# Fitting a minibinder to a helix and sheet of Hydra PPOD2

A site that mixes oily side chains, charges and backbone polar groups poses a chemical problem: a binder must cover the hydrophobic surface while leaving each polar group a partner or a route to water. This site on the short form of PPOD2 peroxidase, from Hydra vulgaris, has all of these, on a largely hydrophobic helix, a charged loop and neighboring beta strands. All structures and binding outcomes described here are computed predictions, and none has been measured in an experiment.

Target sequence: MKFKAKMKLCILFMMVTSLFAKEKRATLVHKVAIKALVNGLFVCAEKAGKQSLRANRAQIGPWETFEISFSDSQTLTLKSFANGKFVCAEKNGQFPLIANRDQAGPWETFTIVPNKEGVALKSHANGKFVTAENAGKSYLIANRDNADIWERFVIIYL

Starting binder sequence: QLTNREQFIQLYFQIFVNGAAMSREAKERVLKKMRKVVKDSSSDDREDLEKILRMLEEEIAEQ

Predicted complex (target, then binder):
Amino acid sequence: MKFKAKMKLCILFMMVTSLFAKEKRATLVHKVAIKALVNGLFVCAEKAGKQSLRANRAQIGPWETFEISFSDSQTLTLKSFANGKFVCAEKNGQFPLIANRDQAGPWETFTIVPNKEGVALKSHANGKFVTAENAGKSYLIANRDNADIWERFVIIYL
Amino acid sequence: QLTNREQFIQLYFQIFVNGAAMSREAKERVLKKMRKVVKDSSSDDREDLEKILRMLEEEIAEQ
Repeated sequence: MKFKAKMKLCILFMMVTSLFAKEKRATLVHKVAIKALVNGLFVCAEKAGKQSLRANRAQIGPWETFEISFSDSQTLTLKSFANGKFVCAEKNGQFPLIANRDQAGPWETFTIVPNKEGVALKSHANGKFVTAENAGKSYLIANRDNADIWERFVIIYL
Repeated sequence: QLTNREQFIQLYFQIFVNGAAMSREAKERVLKKMRKVVKDSSSDDREDLEKILRMLEEEIAEQ
């Protein structure tokens, strides 16, 4: 049953990815807010994106709004409305996430993975899951091998 | 403006990515929009979009 369900999900991902190949446009974009499951707070690009991301806001404003762009069924980038910059897993993901890049490379690219009651985000910088460290009291950083409650997010389309 | 394929993909992501935050009623409204997009799609796409939509509906039903 679990193996069959996982195989169905993989097929679904492949079929959706093939739609991207048929579509001439390279990416699809949408406006979102991101809520950390661990504390129910919205991810904020602090100080208009000049500080690292932290899940500490109860309301959605420009600093809590991101443009999510999918290039296939699971591959995405996030651009902050605070400053128009891509969210980066600085120094191969060794530093907290910060919206400071004009262009998107591997450090700005994530794989989205379904994960109980939400999604997890795996950074292409180092293959680690983004965590809301210290139950969301610290900055977001891609440093976890597994996706538990601190690594789960609810992405809300706006 | 978005093509039918692009509209379908965006609605798919809304369910897949945002579904945990959605009521059953909200999910049904999105699925209804997706069914209309499939119905309005070209014959070249309709079979593939219909299959994807069915798999998505099955995934939701298993939650």

The 63-residue binder lays its first helix across the target's helix, loop and strands, while its third helix runs against the target's helix. Each mutant is made from the current lead, the best design so far, and compared with it.

## The first helix and its neighbors

Y12F is predicted to bind far more weakly than the starting design. Binder Tyr12 rests against target Leu12 and Val16, and with phenylalanine the binder cannot be placed reliably. Only a hydroxyl is removed, which suggests that this group matters, although the hydrophobic contacts do not explain why.

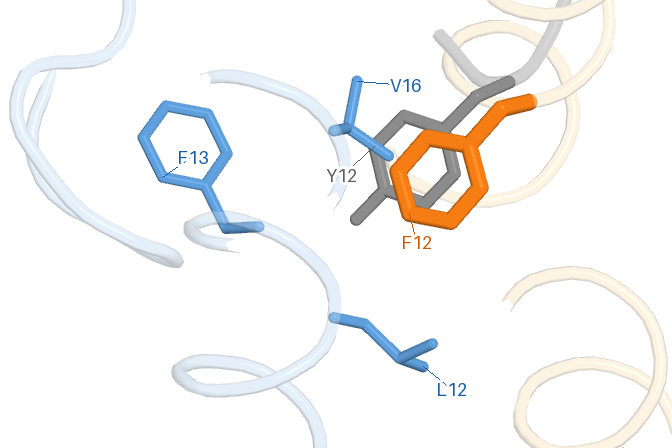
Y12F beside target Leu12, Phe13 and Val16, with the old side chain in gray, the new one in orange and target residues in blue. Only one of the repeated predictions is pictured each time, with dashes for its possible hydrogen bonds; the description keeps to bonds found in a majority of the models.

For V17K+E62M, predicted affinity is much lower. In the current lead, Val17 nestles among target Ile112, Ile155 and Tyr157, and Glu62 forms a salt bridge with target Lys8. The mutant has no dependable binding geometry. Burying lysine among hydrophobic side chains is plausibly costly, but that cost cannot be separated from the removal of the glutamate.

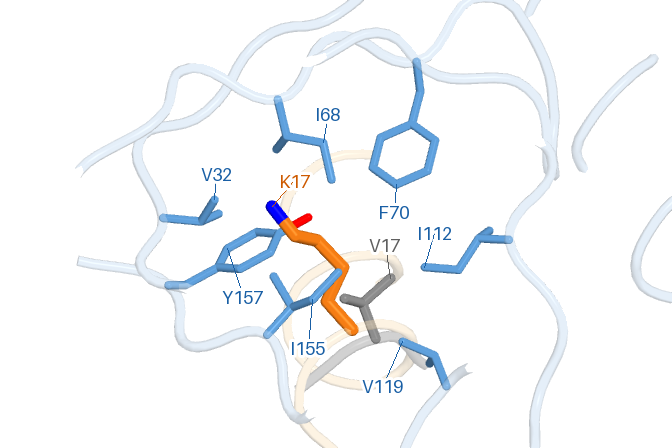
V17K, superimposed on the earlier design's pose, among target residues including Phe70, Ile112, Ile155 and Tyr157.

The calculation disfavors R5F+A21V. Binder Arg5 pairs with target Glu23 and hydrogen-bonds to the backbone of target Lys22, whereas phenylalanine simply leans on target Leu19, Phe20 and Glu23. Binder Thr3 also loses its hydrogen bond to Glu23. At position 21, valine meets target Val154, which alanine only grazes. The lost polar interactions may outweigh the added contacts, though neither mutation is tested alone.

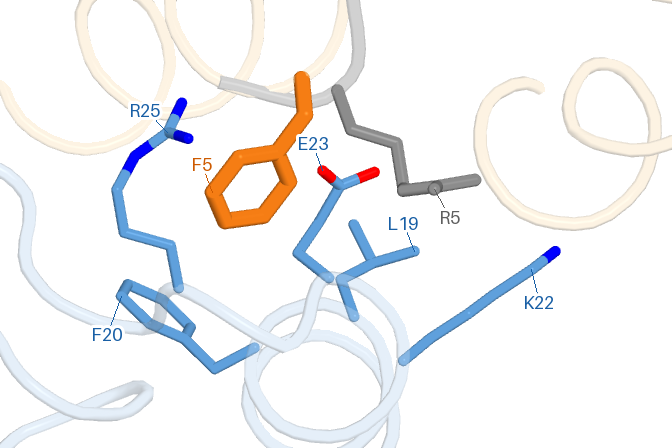
R5F with target Leu19, Phe20, Lys22, Glu23 and Arg25.

E6Q lowers predicted affinity sharply. Binder Glu6 touches target Leu28 and forms a salt bridge with target Arg25, while lying near the like-charged target Glu23. Glutamine keeps the shape without the charge, and the complex becomes uncertain. The attraction to Arg25 seems to be worth more than relief from that repulsion.

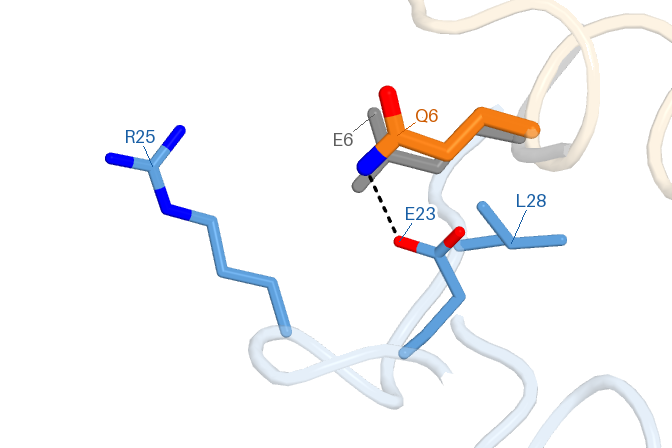
E6Q with target Glu23, Arg25 and Leu28.

## Along the target's helix

E58Q leaves predicted affinity about the same, and the starting design remains the current lead. Binder Glu58 pairs with target Lys8, while glutamine makes no lasting contact. The same substitution thus has very different costs at positions 6 and 58, perhaps because binder Glu62 offers Lys8 another partner.

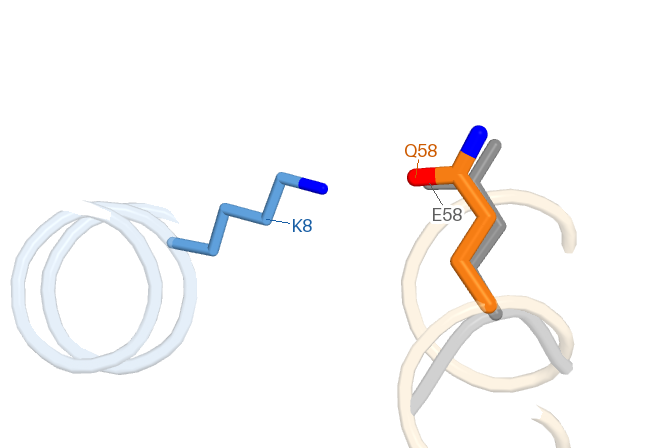
E58Q next to target Lys8.

L49F is predicted to bind about as tightly as the current lead and is not kept. Either side chain rests on target Leu19. Elsewhere, binder Asp45 gains a salt bridge to target Lys22 and Ile52 reaches target Leu12, but Gln10 loses its hydrogen bond to the backbone of target Val29. The ring appears to be tolerated without net benefit.

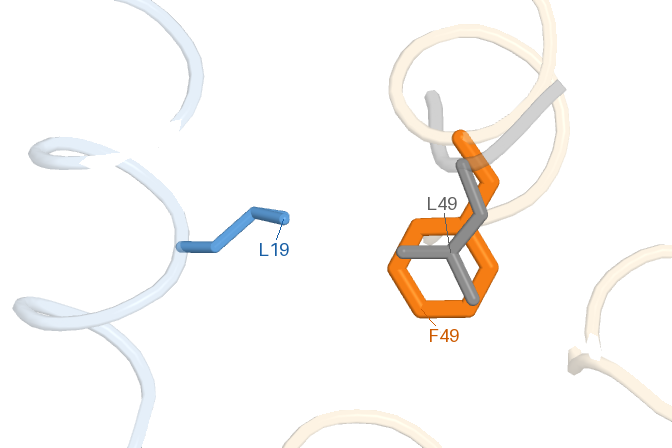
L49F next to target Leu19.

F8P is strongly disfavored by the calculation. Binder Phe8 also covers target Leu19, and the proline mutant finds no trustworthy placement. Proline removes the aromatic surface and lacks the amide hydrogen used in helical hydrogen bonding, so it may damage both the contact and the first helix.

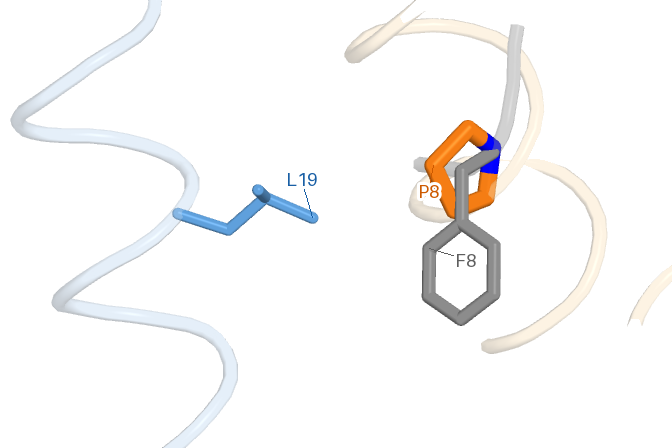
F8P beside target Leu19.

## The strands and the adjoining helix

Q14R+L49W is predicted to bind more weakly. Binder Gln14 lies against target Tyr157 and Leu49 against target Leu19, but the mutant's position is too uncertain for its contacts to be read. Tryptophan may be too bulky where phenylalanine fits, although this pair alone cannot assign the blame.

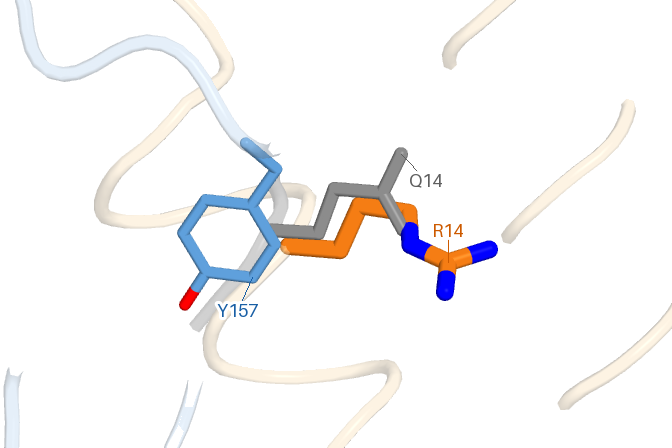
Q14R beside target Tyr157.

N18S has higher predicted affinity and becomes the current lead. Binder Asn18 only brushes target Ile155, Ile156 and Tyr157, whereas serine hydrogen-bonds to the backbone of Ile155 and Tyr157. A salt bridge also appears between binder Asp45 and target Lys22. Hydrogen bonds depend on distance and angle, and the shorter side chain probably puts its hydroxyl where the strand can use it.

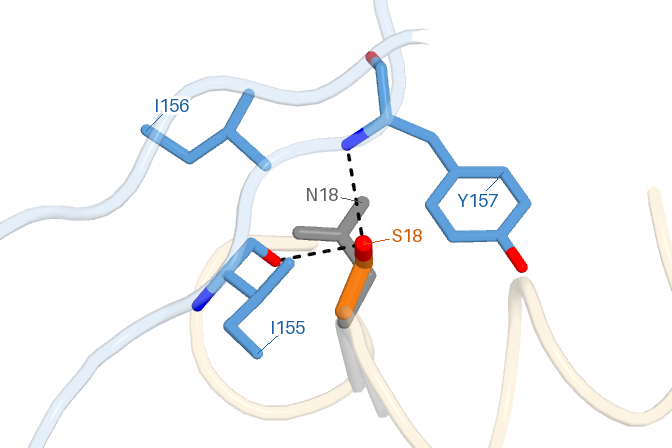
N18S alongside target Ile155, Ile156 and Tyr157.

L53I+E59H is predicted to bind far more tightly, and both mutations join Ser18 in the current lead. Binder Glu59 scarcely reaches target Leu9, while histidine settles against both Leu9 and target Pro114, linking the helix to a loop. Its ring plausibly suits these nonpolar neighbors better than a carboxylate does. Elsewhere, binder Asp48 gains contact with target Met15, and Arg5 loses its hydrogen bond to target Lys22. Neither leucine nor isoleucine at position 53 holds a target contact, but that mutation could alter the binder's internal packing, so the credit belongs to the pair.

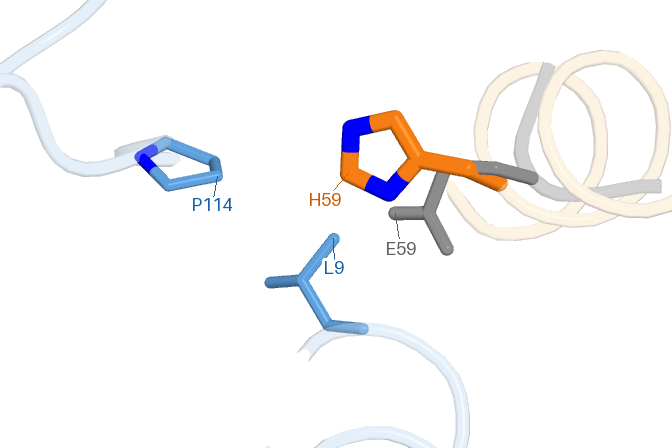
E59H with target Leu9 and Pro114.

## The hydrophobic patch around target Phe70

The calculation favors F13L, which is carried forward. Binder Phe13 touches target Phe20, Phe70 and Ser73. Leucine retains only Phe70, while binder Gln10 now rests on target Leu28. A somewhat smaller side chain may let the first helix seat better, even though that residue itself touches less of the target.

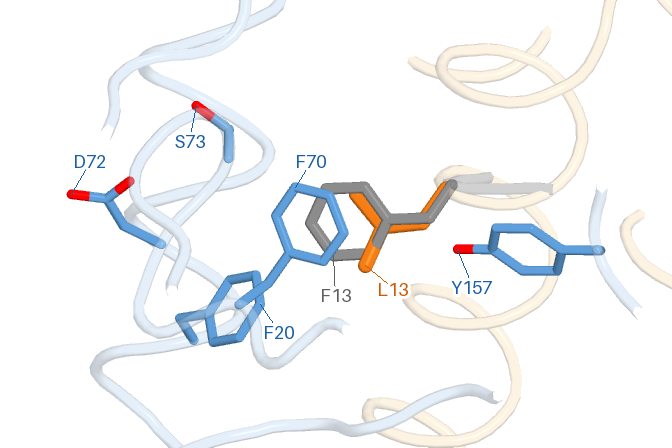
F13L among target Phe20, Phe70, Asp72, Ser73 and Tyr157.

With V17L, predicted affinity falls. Leucine meets the same target residues as valine does in the current lead: Phe70, Ile112, Ile155 and Tyr157. However, binder Leu2, Gln10 and Ser18 lose their packing against target Arg25, Leu28 and Tyr157, respectively. Valine probably fills this pocket already, so that extra length nudges the helix out of place.

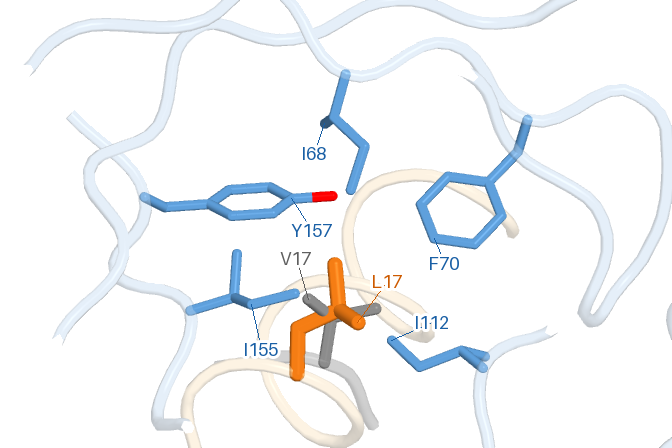
V17L among target Ile68, Phe70, Ile112, Ile155 and Tyr157.

L13V is predicted to bind much more weakly, so Leu13 stays. Valine still touches target Phe70, and binder Asp48 gains a salt bridge to target Lys22, but binder Gln1 and Leu2 let go of target Arg25, and Gln10 slips off target Leu28. Position 13 appears to have a preferred size, with phenylalanine somewhat large and valine too short. Valine's lower helix propensity may add to the penalty.

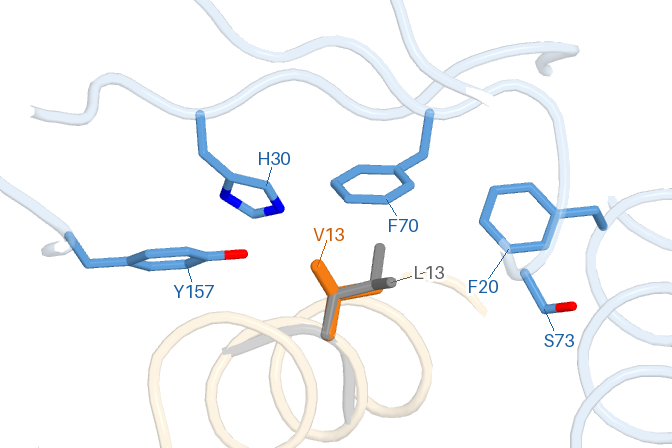
L13V among target Phe20, His30, Phe70, Ser73 and Tyr157.

## The charged loop and the flanking surfaces

E6L+Y12F is heavily disfavored by the calculation. It removes the charge that binder Glu6 presents to target Arg25 and the hydroxyl of Tyr12, whose side chain lies on target Leu12 and Val16. No reliable arrangement of the complex emerges. This agrees with the earlier single mutants at both positions, though the share due to leucine is unknown.

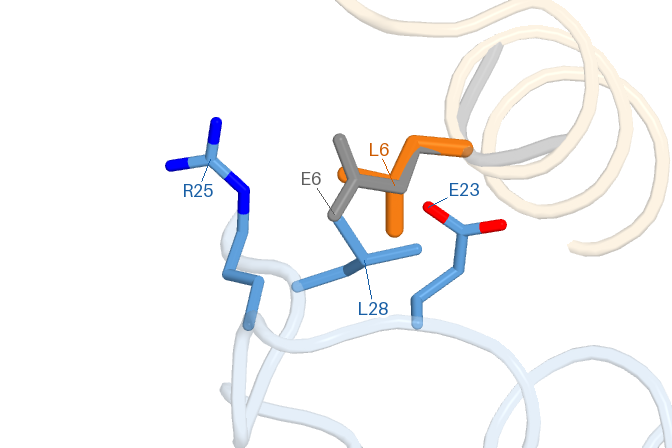
E6L, superimposed on the earlier design's pose, with target Glu23, Arg25 and Leu28.

Q14R on its own makes little difference to predicted affinity and is not adopted. Arginine lies against target Tyr157, as glutamine does. Binder Asp48 gains a salt bridge to target Lys22, while Leu2, Thr3 and Gln10 lose packing in and around the charged loop. This neutrality points toward tryptophan as the trouble in Q14R+L49W, but only tentatively, because the current lead has changed since then.

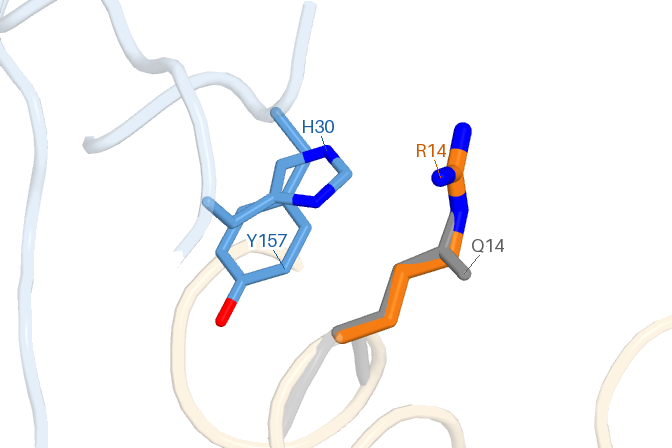
Q14R with target His30 and Tyr157.

Predicted affinity is lower for L56M. Methionine makes fuller contact with target Leu12, which binder Leu56 only skims, but binder His59 loses its contact with target Pro114. The local gain may come at the price of shifting a more useful neighbor.

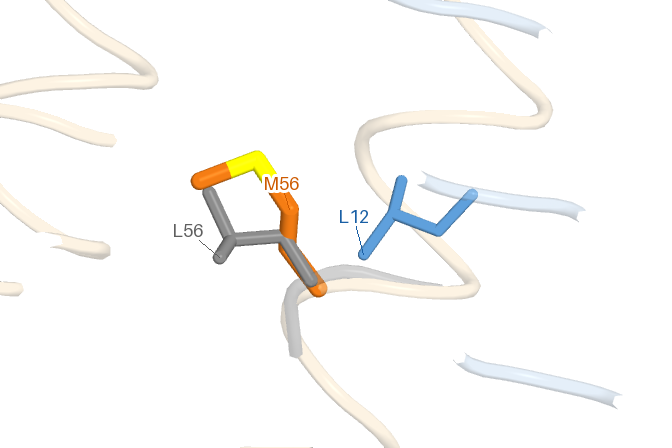
L56M next to target Leu12.

## The whole interface

The best design overall carries F13L+N18S+L53I+E59H. It is predicted to bind far more tightly than the starting design, and its interface is modelled with confidence.

Final binder sequence: QLTNREQFIQLYLQIFVSGAAMSREAKERVLKKMRKVVKDSSSDDREDLEKIIRMLEEHIAEQ

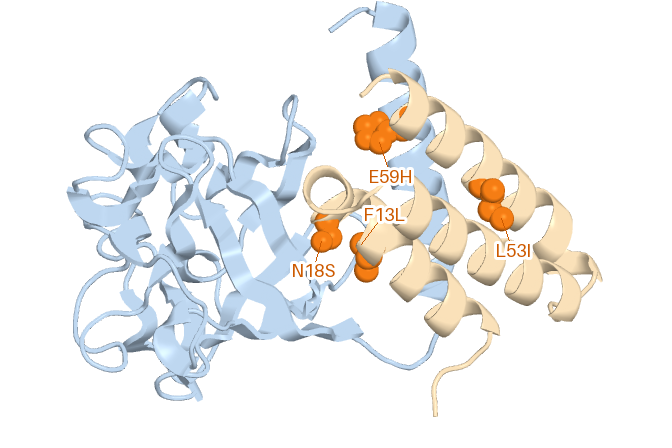
The final complex, with the target in pale blue, the binder in pale orange and the side chains that differ from the start as orange spheres.

The predictions favor a binder whose hydrophobic side chains are closely matched in size to the site. Against the target's strands, that means leucine at binder position 13 and valine at 17, with a small hydrogen-bonding serine at 18 for the backbone. The target's helix is covered by binder Phe8, Ile9, Tyr12, Phe16, Leu49, Ile52 and Met55, with tyrosine strongly preferred to phenylalanine at 12. Histidine at 59, reaching target Leu9 and Pro114, is favored in combination with isoleucine at 53.

At the charged loop, the calculation favors keeping a negative charge at binder position 6 for target Arg25 and, less certainly, arginine at 5 for target Glu23. It tolerates arginine at 14, phenylalanine at 49 and glutamine at 58. The predictions argue against proline at 8, valine at 13, methionine at 56, and a longer side chain or, probably, a charged one at 17.